# Side-chain substitutions in a minibinder against ribosomal protein uL14m

The target is the large ribosomal subunit protein uL14m from Basidiomycota.

Target sequence: MLGLKATMSIIDNSGALVAECVNVLKQKTGHGMAGIGDEIVVVIKRARPQPHASQASPSSSGGAGGAPKVRKGDVRHAVVVRTKYPTRRPDGRYIRFDDNAAVLVNNKKEMIGNRIGGVVAAELRARGWGKIVSLAPKVV

Starting minibinder: RLKERVREFKRRIENGDEDDEDLQEIFNELARAIAAELGLPPFVRFSELSDEYQELALDLIHKYMELVMSQ

Here is the predicted structure of the unmutated complex.
Amino acid sequence: MLGLKATMSIIDNSGALVAECVNVLKQKTGHGMAGIGDEIVVVIKRARPQPHASQASPSSSGGAGGAPKVRKGDVRHAVVVRTKYPTRRPDGRYIRFDDNAAVLVNNKKEMIGNRIGGVVAAELRARGWGKIVSLAPKVV
Amino acid sequence: RLKERVREFKRRIENGDEDDEDLQEIFNELARAIAAELGLPPFVRFSELSDEYQELALDLIHKYMELVMSQ
Repeated sequence: MLGLKATMSIIDNSGALVAECVNVLKQKTGHGMAGIGDEIVVVIKRARPQPHASQASPSSSGGAGGAPKVRKGDVRHAVVVRTKYPTRRPDGRYIRFDDNAAVLVNNKKEMIGNRIGGVVAAELRARGWGKIVSLAPKVV
Repeated sequence: RLKERVREFKRRIENGDEDDEDLQEIFNELARAIAAELGLPPFVRFSELSDEYQELALDLIHKYMELVMSQ
């Protein structure tokens, strides 16, 4: 599980590279800890420089049509897709990853990017994140 | 007090219904209060702060988050 202040890799193509957990959403238990498929609020700690698409106005009045742009210091919703903390599976086995990773989403639970560049946990499908699973190159 | 502002921030965003712009502004309001306590320069958006000042503000925010959650 991820706690507050935990950092994670952003593995989508939103432009974010590293984010830091500020808050965990919809906590019924866990005392501010997030697991696979949980929604969190993050602050972007590192982001890609904008190589060529930065000419789009960041204040576009419509907001529609332009790809979302993230930069360091931005605050976004994210979904946890990998954790170092073990996740129990129905067969009684546990899975854990070498790192923590997330993808950025909006309030409609849609990904901000359109590609995922890494492995995601299979639990995401059961948690309602089928789109993330379908875009991931590998699911474990 | 900053503890109460952090508690309200957490309450306002808990449902996850805010779009990115509303979420950003709710955080900016908190960050401005935190930065004022730290004596940092004024800003409209958190991203305007230097990397060092953003880290200082986040450190204090996390301390208050842990405090709020422990109660």

All structures here are computer models, and every effect on binding is predicted by scoring them rather than measured.

## 1. His62Tyr and Glu66Arg

With His62Tyr and Glu66Arg in helix 3, the binder outperforms the starting design in silico. Tyr62 keeps the histidine's contact with target Lys5 and its hydrogen bond to target Glu20, and the larger ring also rests against that glutamate. Arg66, like its predecessor, only grazes the target. The contacts point to tyrosine as the likelier contributor, but neither substitution is tested alone. Both enter the baseline, the best design so far.

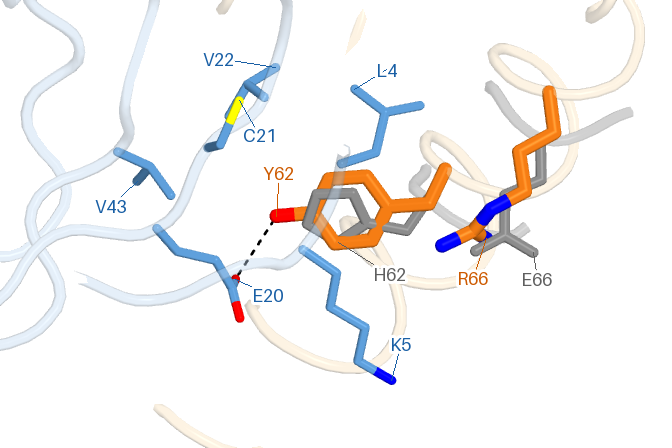
His62Tyr and Glu66Arg near target Leu4, Lys5 and Glu20, with old side chains in gray, new ones in orange and target residues in blue. Each close-up shows one of several predicted models, with close polar atoms joined by dashes; the text goes by what most predictions agree on, which may be fewer bonds.

## 2. Glu14Met and Leu23Asn

Glu14Met in helix 1 and Leu23Asn in helix 2 make a far poorer predicted binder. Binder Leu23 lies against target Val41, Val75, Arg76 and His77, whereas the polar asparagine hardly reaches the surface. Met14 picks up target Leu25, probably too little to make up for that lost packing. The baseline stands.

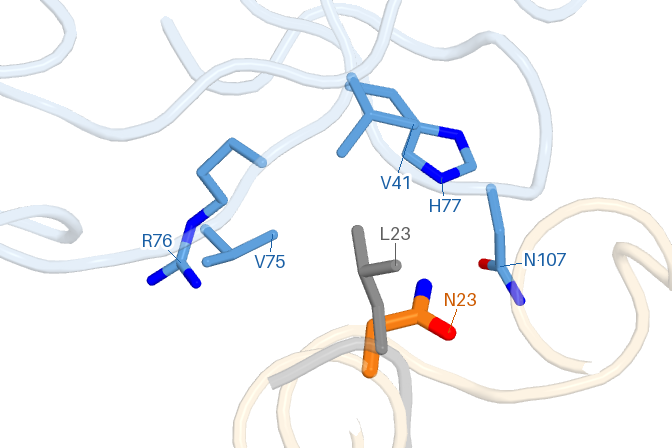
Leu23Asn beside target Val41, Val75, Arg76 and His77.

## 3. Ile13Met, Leu23Glu and Ile61Phe

The combination of Ile13Met, Leu23Glu and Ile61Phe is predicted to bind worse and is dropped. Met13 keeps target Val41 but loses target Asn23. Glu23 trades leucine's broad packing for a hydrogen bond to target His77 and contact with target Asn107, while Phe61 newly reaches target Val22. With a change in every helix, the cause is hard to place.

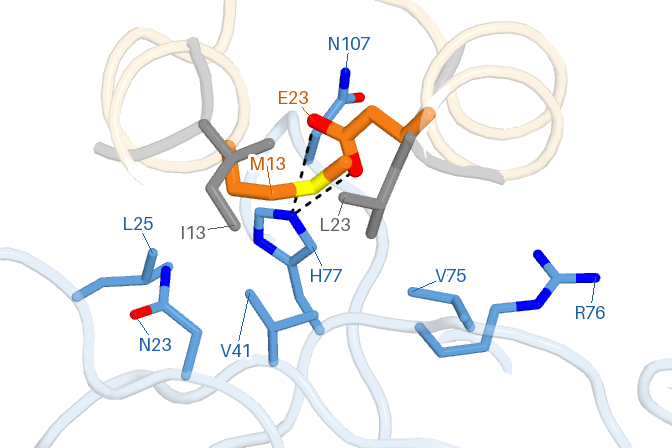
Leu23Glu and Ile13Met with target Asn23, Val41, His77 and Asn107.

## 4. Glu14Asp and Ser47Gly

Together, Glu14Asp and Ser47Gly are predicted to be helpful, and both join the baseline. Glu14 only skims the target, but Asp14 hydrogen-bonds to target Asn23 and the backbone of target Lys26. The shorter side chain may hold the same charge in a more useful place. Nearby, binder Lys10 gains a bond to the backbone of target Val24. Gly47 gives up serine's packing on target Gly73, so any benefit from that loop change is not evident in its own contacts.

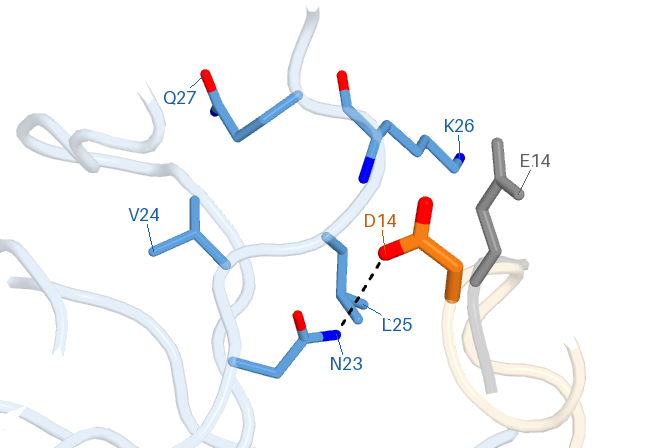
Glu14Asp alongside the target stretch from Asn23 to Gln27.

## 5. Ile13Met and Leu23Glu

Pairing Ile13Met with Leu23Glu gives a design that underperforms the new baseline in silico. Met13 loosens the contact with target Asn23. Glu23 again bonds to target His77 while leaving target Val41, Val75 and Arg76, and binder Asp20 loses its salt bridge to that arginine. Neither substitution is kept.

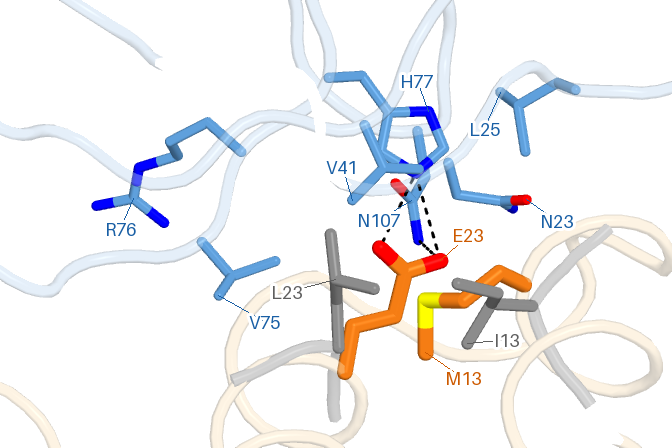
Leu23Glu and Ile13Met among target Asn23, Val41, Arg76 and His77.

## 6. Ile13Met, Val44Pro and Ala57Val

A design carrying Ile13Met, Val44Pro and Ala57Val is inferior by the score and is set aside. Binder positions 44 and 57 have no stable target contact before or after, while Met13 merely brushes target Asn23, where isoleucine packs. The flexible methionine may fit less snugly, though effects of the other substitutions on the binder's fold cannot be excluded.

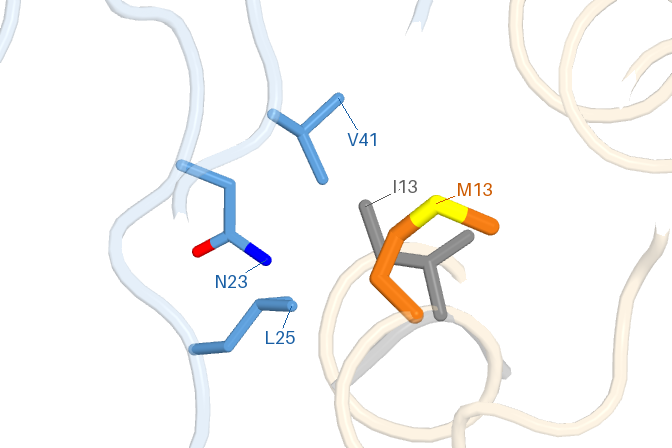
Ile13Met facing target Asn23, Leu25 and Val41.

## 7. Phe27Met, Asp51Ile and Met65Gly

Phe27Met, Asp51Ile and Met65Gly are predicted to be very harmful as a set, leaving the baseline unchanged. Met27 still covers target Val22 and Val75. Ile51, however, cannot form aspartate's salt bridge to target Lys72, and Gly65 has no side chain to lay against target Leu4. Glycine may also destabilize helix 3, where binder Tyr62 loses its hydrogen bond to target Glu20.

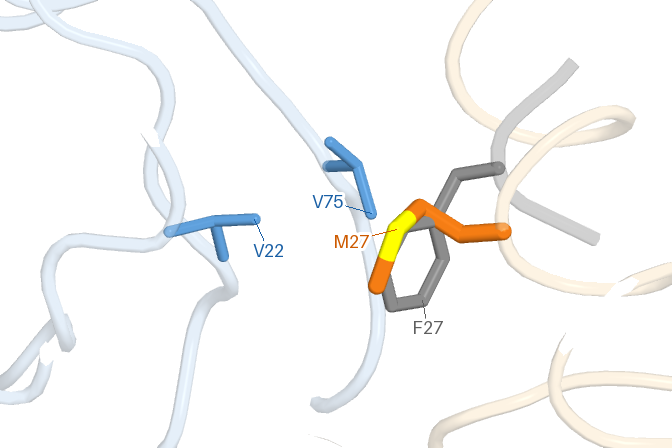
Phe27Met next to target Val22 and Val75.

## 8. Asp17Glu, Glu55Asp and Ser70Ala

With Asp17Glu, Glu55Asp and Ser70Ala, the design is predicted to bind worse, so it goes no further. Asp55 forms a new salt bridge to target Lys45, though it also approaches the like charge of target Glu20. The backbone bond to target Asn107 shifts from binder position 17 to 18, and binder Asp20 parts from target Arg76. Position 70 stays off the interface. The changes around the binder's first loop may outweigh the new bridge.

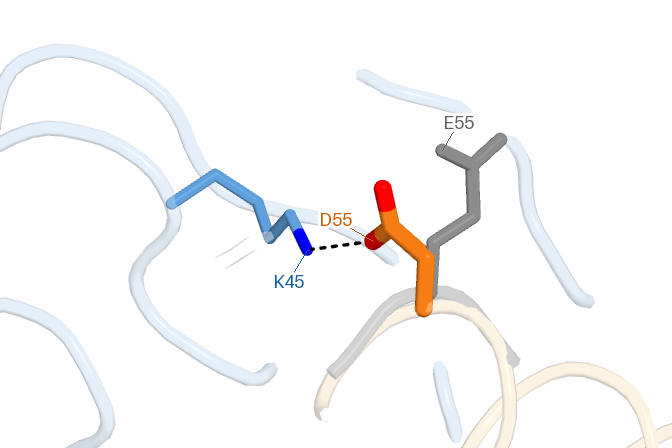
Glu55Asp opposite target Lys45.

## 9. Ile13Met and Asp19Ser

Ile13Met plus Asp19Ser yields a poorer predicted binder, which is discarded. Here Met13 does pack on target Asn23 and Val41, and position 19 remains marginal, so their own contacts do not explain the result. The cost may be indirect, as binder Lys10 loses its bond to target Val24 and binder Asp20 its salt bridge to target Arg76.

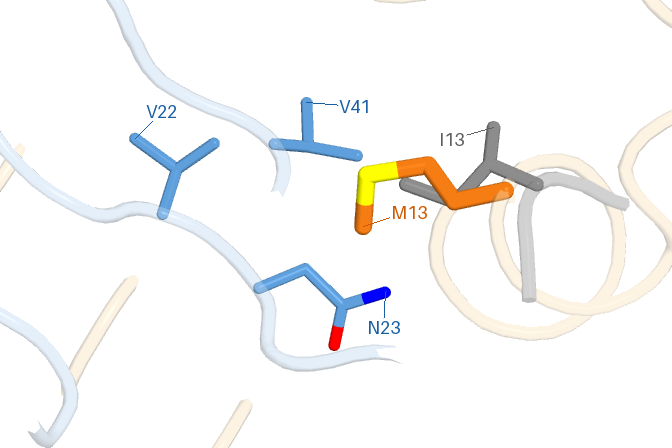
Ile13Met with target Val22, Asn23 and Val41.

## 10. Gln54Met and Ile61Phe

Gln54Met and Ile61Phe are predicted to be harmless but bring no clear gain, and the baseline stays. Met54 settles against target Lys72 and Phe61 against target Val22, where the old residues contribute little. Farther along helix 3, binder Arg66 lets go of target Leu4 and binder Met69 of target Gly32, so gains and losses may cancel.

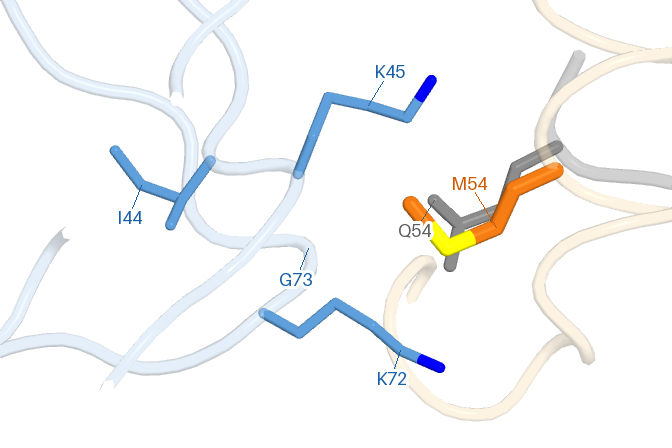
Gln54Met near target Lys45, Lys72 and Gly73.

## 11. Lys10Thr and Ile13Phe

After Lys10Thr and Ile13Phe in helix 1, the binder underperforms by a wide margin in silico. The long lysine hydrogen-bonds to target Asn23 and the backbone of target Val24, and threonine appears too short to do either. Phe13, despite its bulk, makes only glancing contact. Both substitutions loosen the same patch, and neither is retained.

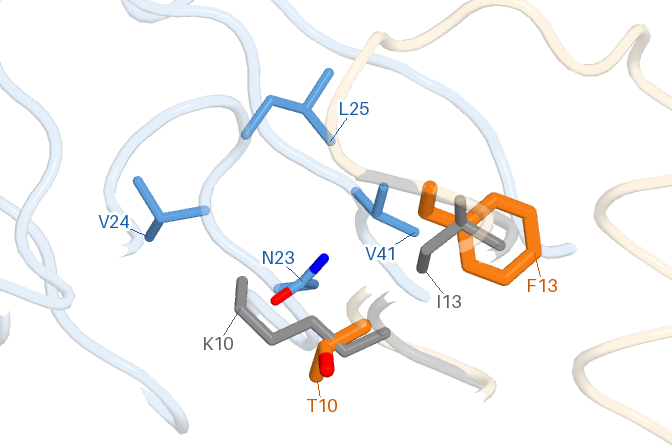
Ile13Phe and Lys10Thr beside target Asn23, Val24 and Leu25.

## 12. Gly16Leu, Glu18Thr and Met65Trp

Gly16Leu, Glu18Thr and Met65Trp leave the design inferior by the score, so the baseline holds. Leu16 gains packing on target Leu25 and Glu39, and Thr18 stays peripheral. Trp65 lies on target Val22 and Asn23 instead of methionine's partner, target Leu4, which also loses packing from binder Arg66. The added bulk seems to displace useful contacts as it makes new ones.

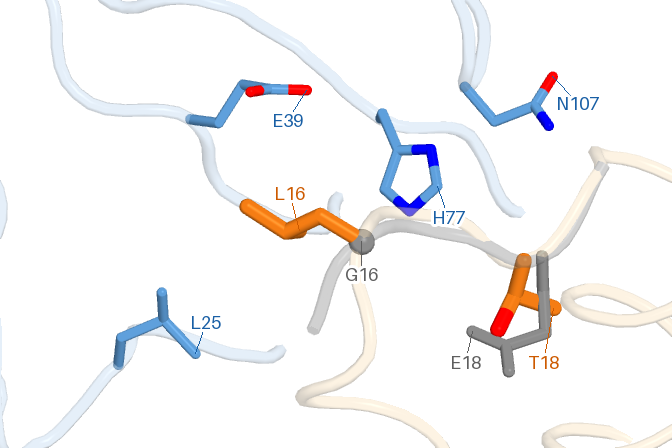
Gly16Leu and Glu18Thr with target Leu25, Glu39, His77 and Asn107.

## 13. Leu23Glu, Glu55Asp and Ile61Phe

Combining Leu23Glu, Glu55Asp and Ile61Phe produces a better predicted binder, which becomes the baseline. Glu23 exchanges much of leucine's packing for hydrogen bonds to target His77 and Asn107. From positions that had no stable contact, Asp55 bridges to target Lys45 and Phe61 covers the hydrophobic target Val22.

Each substitution has already appeared in a design that failed to improve. Glu23 previously came with Ile13Met, which underperforms in every combination tried and may have masked a benefit. Still, no single member of this trio can take the credit.

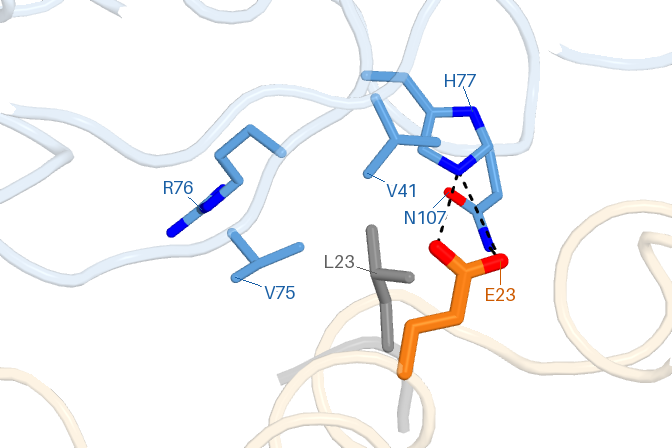
Leu23Glu among target Val41, Val75, Arg76, His77 and Asn107.

## 14. Asp55Trp and Leu58Tyr

With Asp55Trp and Leu58Tyr, the binder is predicted to bind much worse, and both are rejected. Trp55 removes the salt bridge to target Lys45 and finds no lasting partner. Tyr58 stays on target Val43, but binder Phe46 loses its contact there, suggesting that the larger rings crowd this hydrophobic spot.

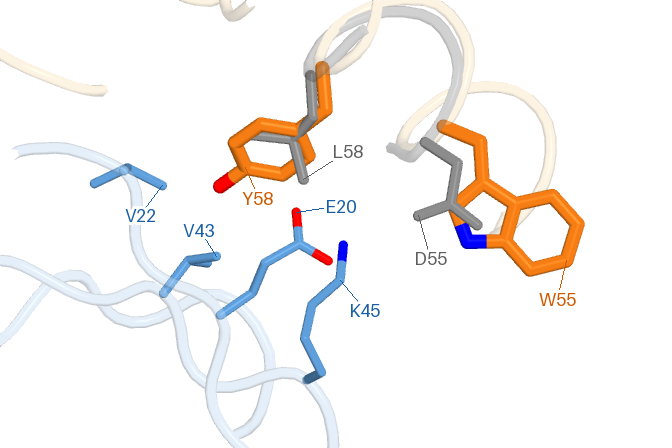
Leu58Tyr and Asp55Trp near target Glu20, Val22, Val43 and Lys45.

## 15. Phe46Met and Phe61Pro

Phe46Met and Phe61Pro together are predicted to be severely harmful. In the baseline, which is kept, these rings sit on target Val43 and Val22 respectively. The variant cannot be placed reliably on the target, so its contacts are unknown. Proline lacks the backbone amide hydrogen that a helix relies on, making disruption of helix 3 a plausible cause.

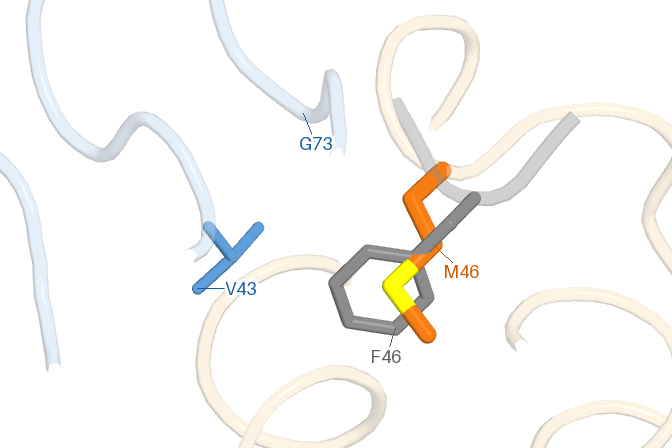
Phe46Met with target Val43 and Gly73.

## 16. Glu23Ala, Arg45Glu and Gln54Tyr

The design with Glu23Ala, Arg45Glu and Gln54Tyr is far inferior by the score and is not adopted. Tyr54 packs broadly on target Val43, Lys45 and Lys72, and Glu45 replaces a like-charge encounter with target Arg71 with a salt bridge. Yet the binder loses Arg45's links to target Lys72 and Asp74, and Ala23 reaches neither target His77 nor Asn107. Those losses apparently matter more.

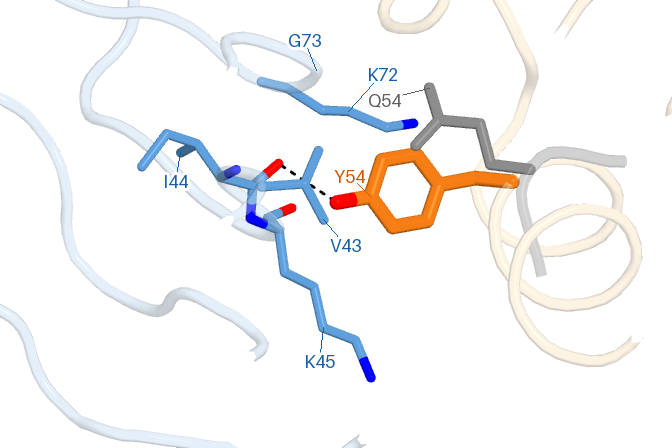
Gln54Tyr beside target Val43, Ile44, Lys45 and Lys72.

## 17. Gln24Asn and Arg45Asp

Gln24Asn with Arg45Asp underperforms in silico, and the baseline remains. Asn24 keeps the hydrogen bond to the backbone of target Val75 but no longer packs on target Asp74. Asp45 loses arginine's salt bridge to that aspartate and its bond to the backbone of target Lys72. Both acidic replacements thus hint that binder Arg45 is useful despite the nearby target Arg71, although neither is tested alone.

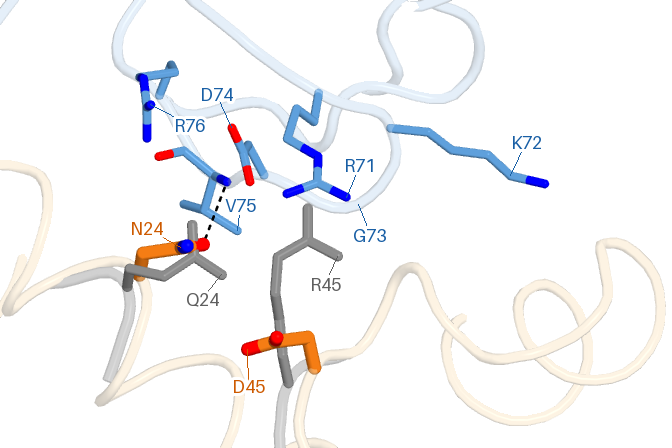
Gln24Asn and Arg45Asp along the target segment from Arg71 to Arg76.

## 18. Glu18Ser and Asp20Thr

Glu18Ser and Asp20Thr leave predicted binding about the same and are not carried forward. Binder position 18 bonds to target Asn107 through its backbone, which serine can do too. Thr20 swaps aspartate's contacts with target Asn106 and Asn107 for packing on target Arg76, seemingly an even trade.

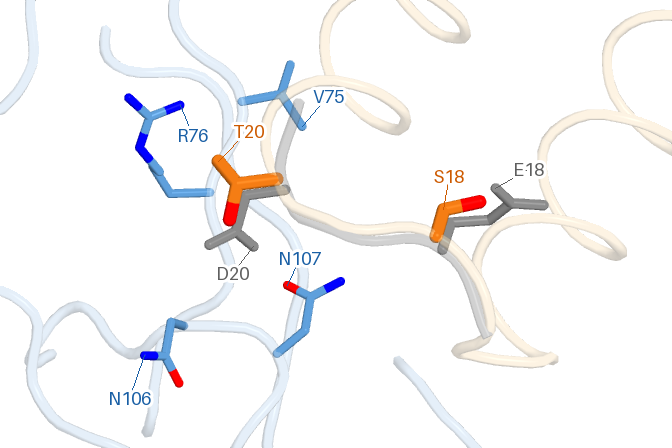
Asp20Thr and Glu18Ser near target Arg76, Asn106 and Asn107.

## 19. Asp19Asn and Met69Ile

Asp19Asn and Met69Ile come out roughly level by the score, so the baseline is unchanged. Either residue at binder position 19 only skims target Asn107. Ile69 loses target Gly32 but keeps the hydrophobic contact with target Leu4, which may be all this position needs.

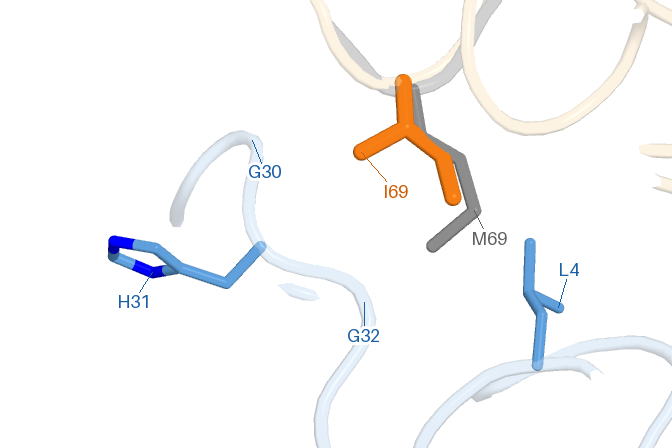
Met69Ile with target Leu4, His31 and Gly32.

## What the predictions favor against uL14m

The best design overall is design 13, a far better predicted binder than the start. It carries Glu14Asp, Leu23Glu, Ser47Gly, Glu55Asp, Ile61Phe, His62Tyr and Glu66Arg.

Final sequence: RLKERVREFKRRIDNGDEDDEDEQEIFNELARAIAAELGLPPFVRFGELSDEYQDLALDLFYKYMRLVMSQ

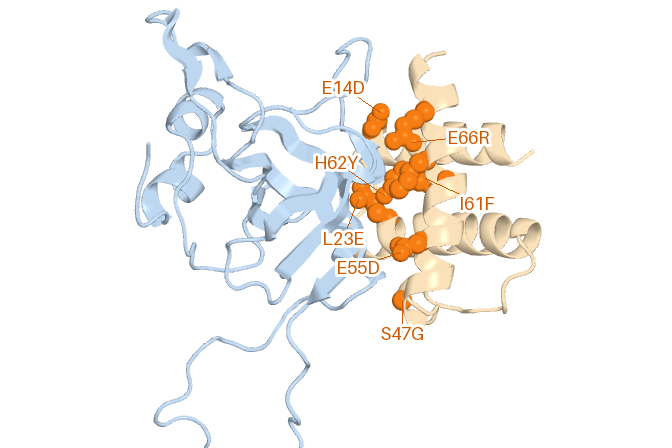
The final complex, with the target in pale blue, the binder in pale orange and side chains that differ from the start as orange spheres.

Because substitutions come in groups, the preferences at single positions are inferences. The predictions favor hydrophobic cover for the valines on the target's strands: binder Phe27 on Val75, Phe46 and Leu58 on Val43, and Phe61 on Val22. Beside them, binder Tyr62 offers both a ring for packing and a hydrogen bond to target Glu20, while binder Met65, Arg66 and a hydrophobic residue at 69 gather around target Leu4.

Around that core, the favored side chains are polar and of a length that suits their partners. Binder Lys10 and Asp14 bond to target Asn23, binder Glu23 to target His77 and Asn107, and binder Gln24 to the backbone of target Val75. Binder aspartates at 51, 55 and 59 meet target Lys72, Lys45 and Lys5 respectively, and binder Arg45 pairs with target Asp74. Binder positions 18 to 20 tolerate some modest polar changes.

The predictions disfavor designs that put short side chains at binder position 10 or 23, replace Ile13 with methionine or phenylalanine, make position 45 acidic, or swap the aspartates at 51 or 55 for hydrophobic residues. The same goes for glycine or proline within helix 3 and bulky rings at 58 or 65. On this surface, a new contact is most likely to help when the established ones around it survive.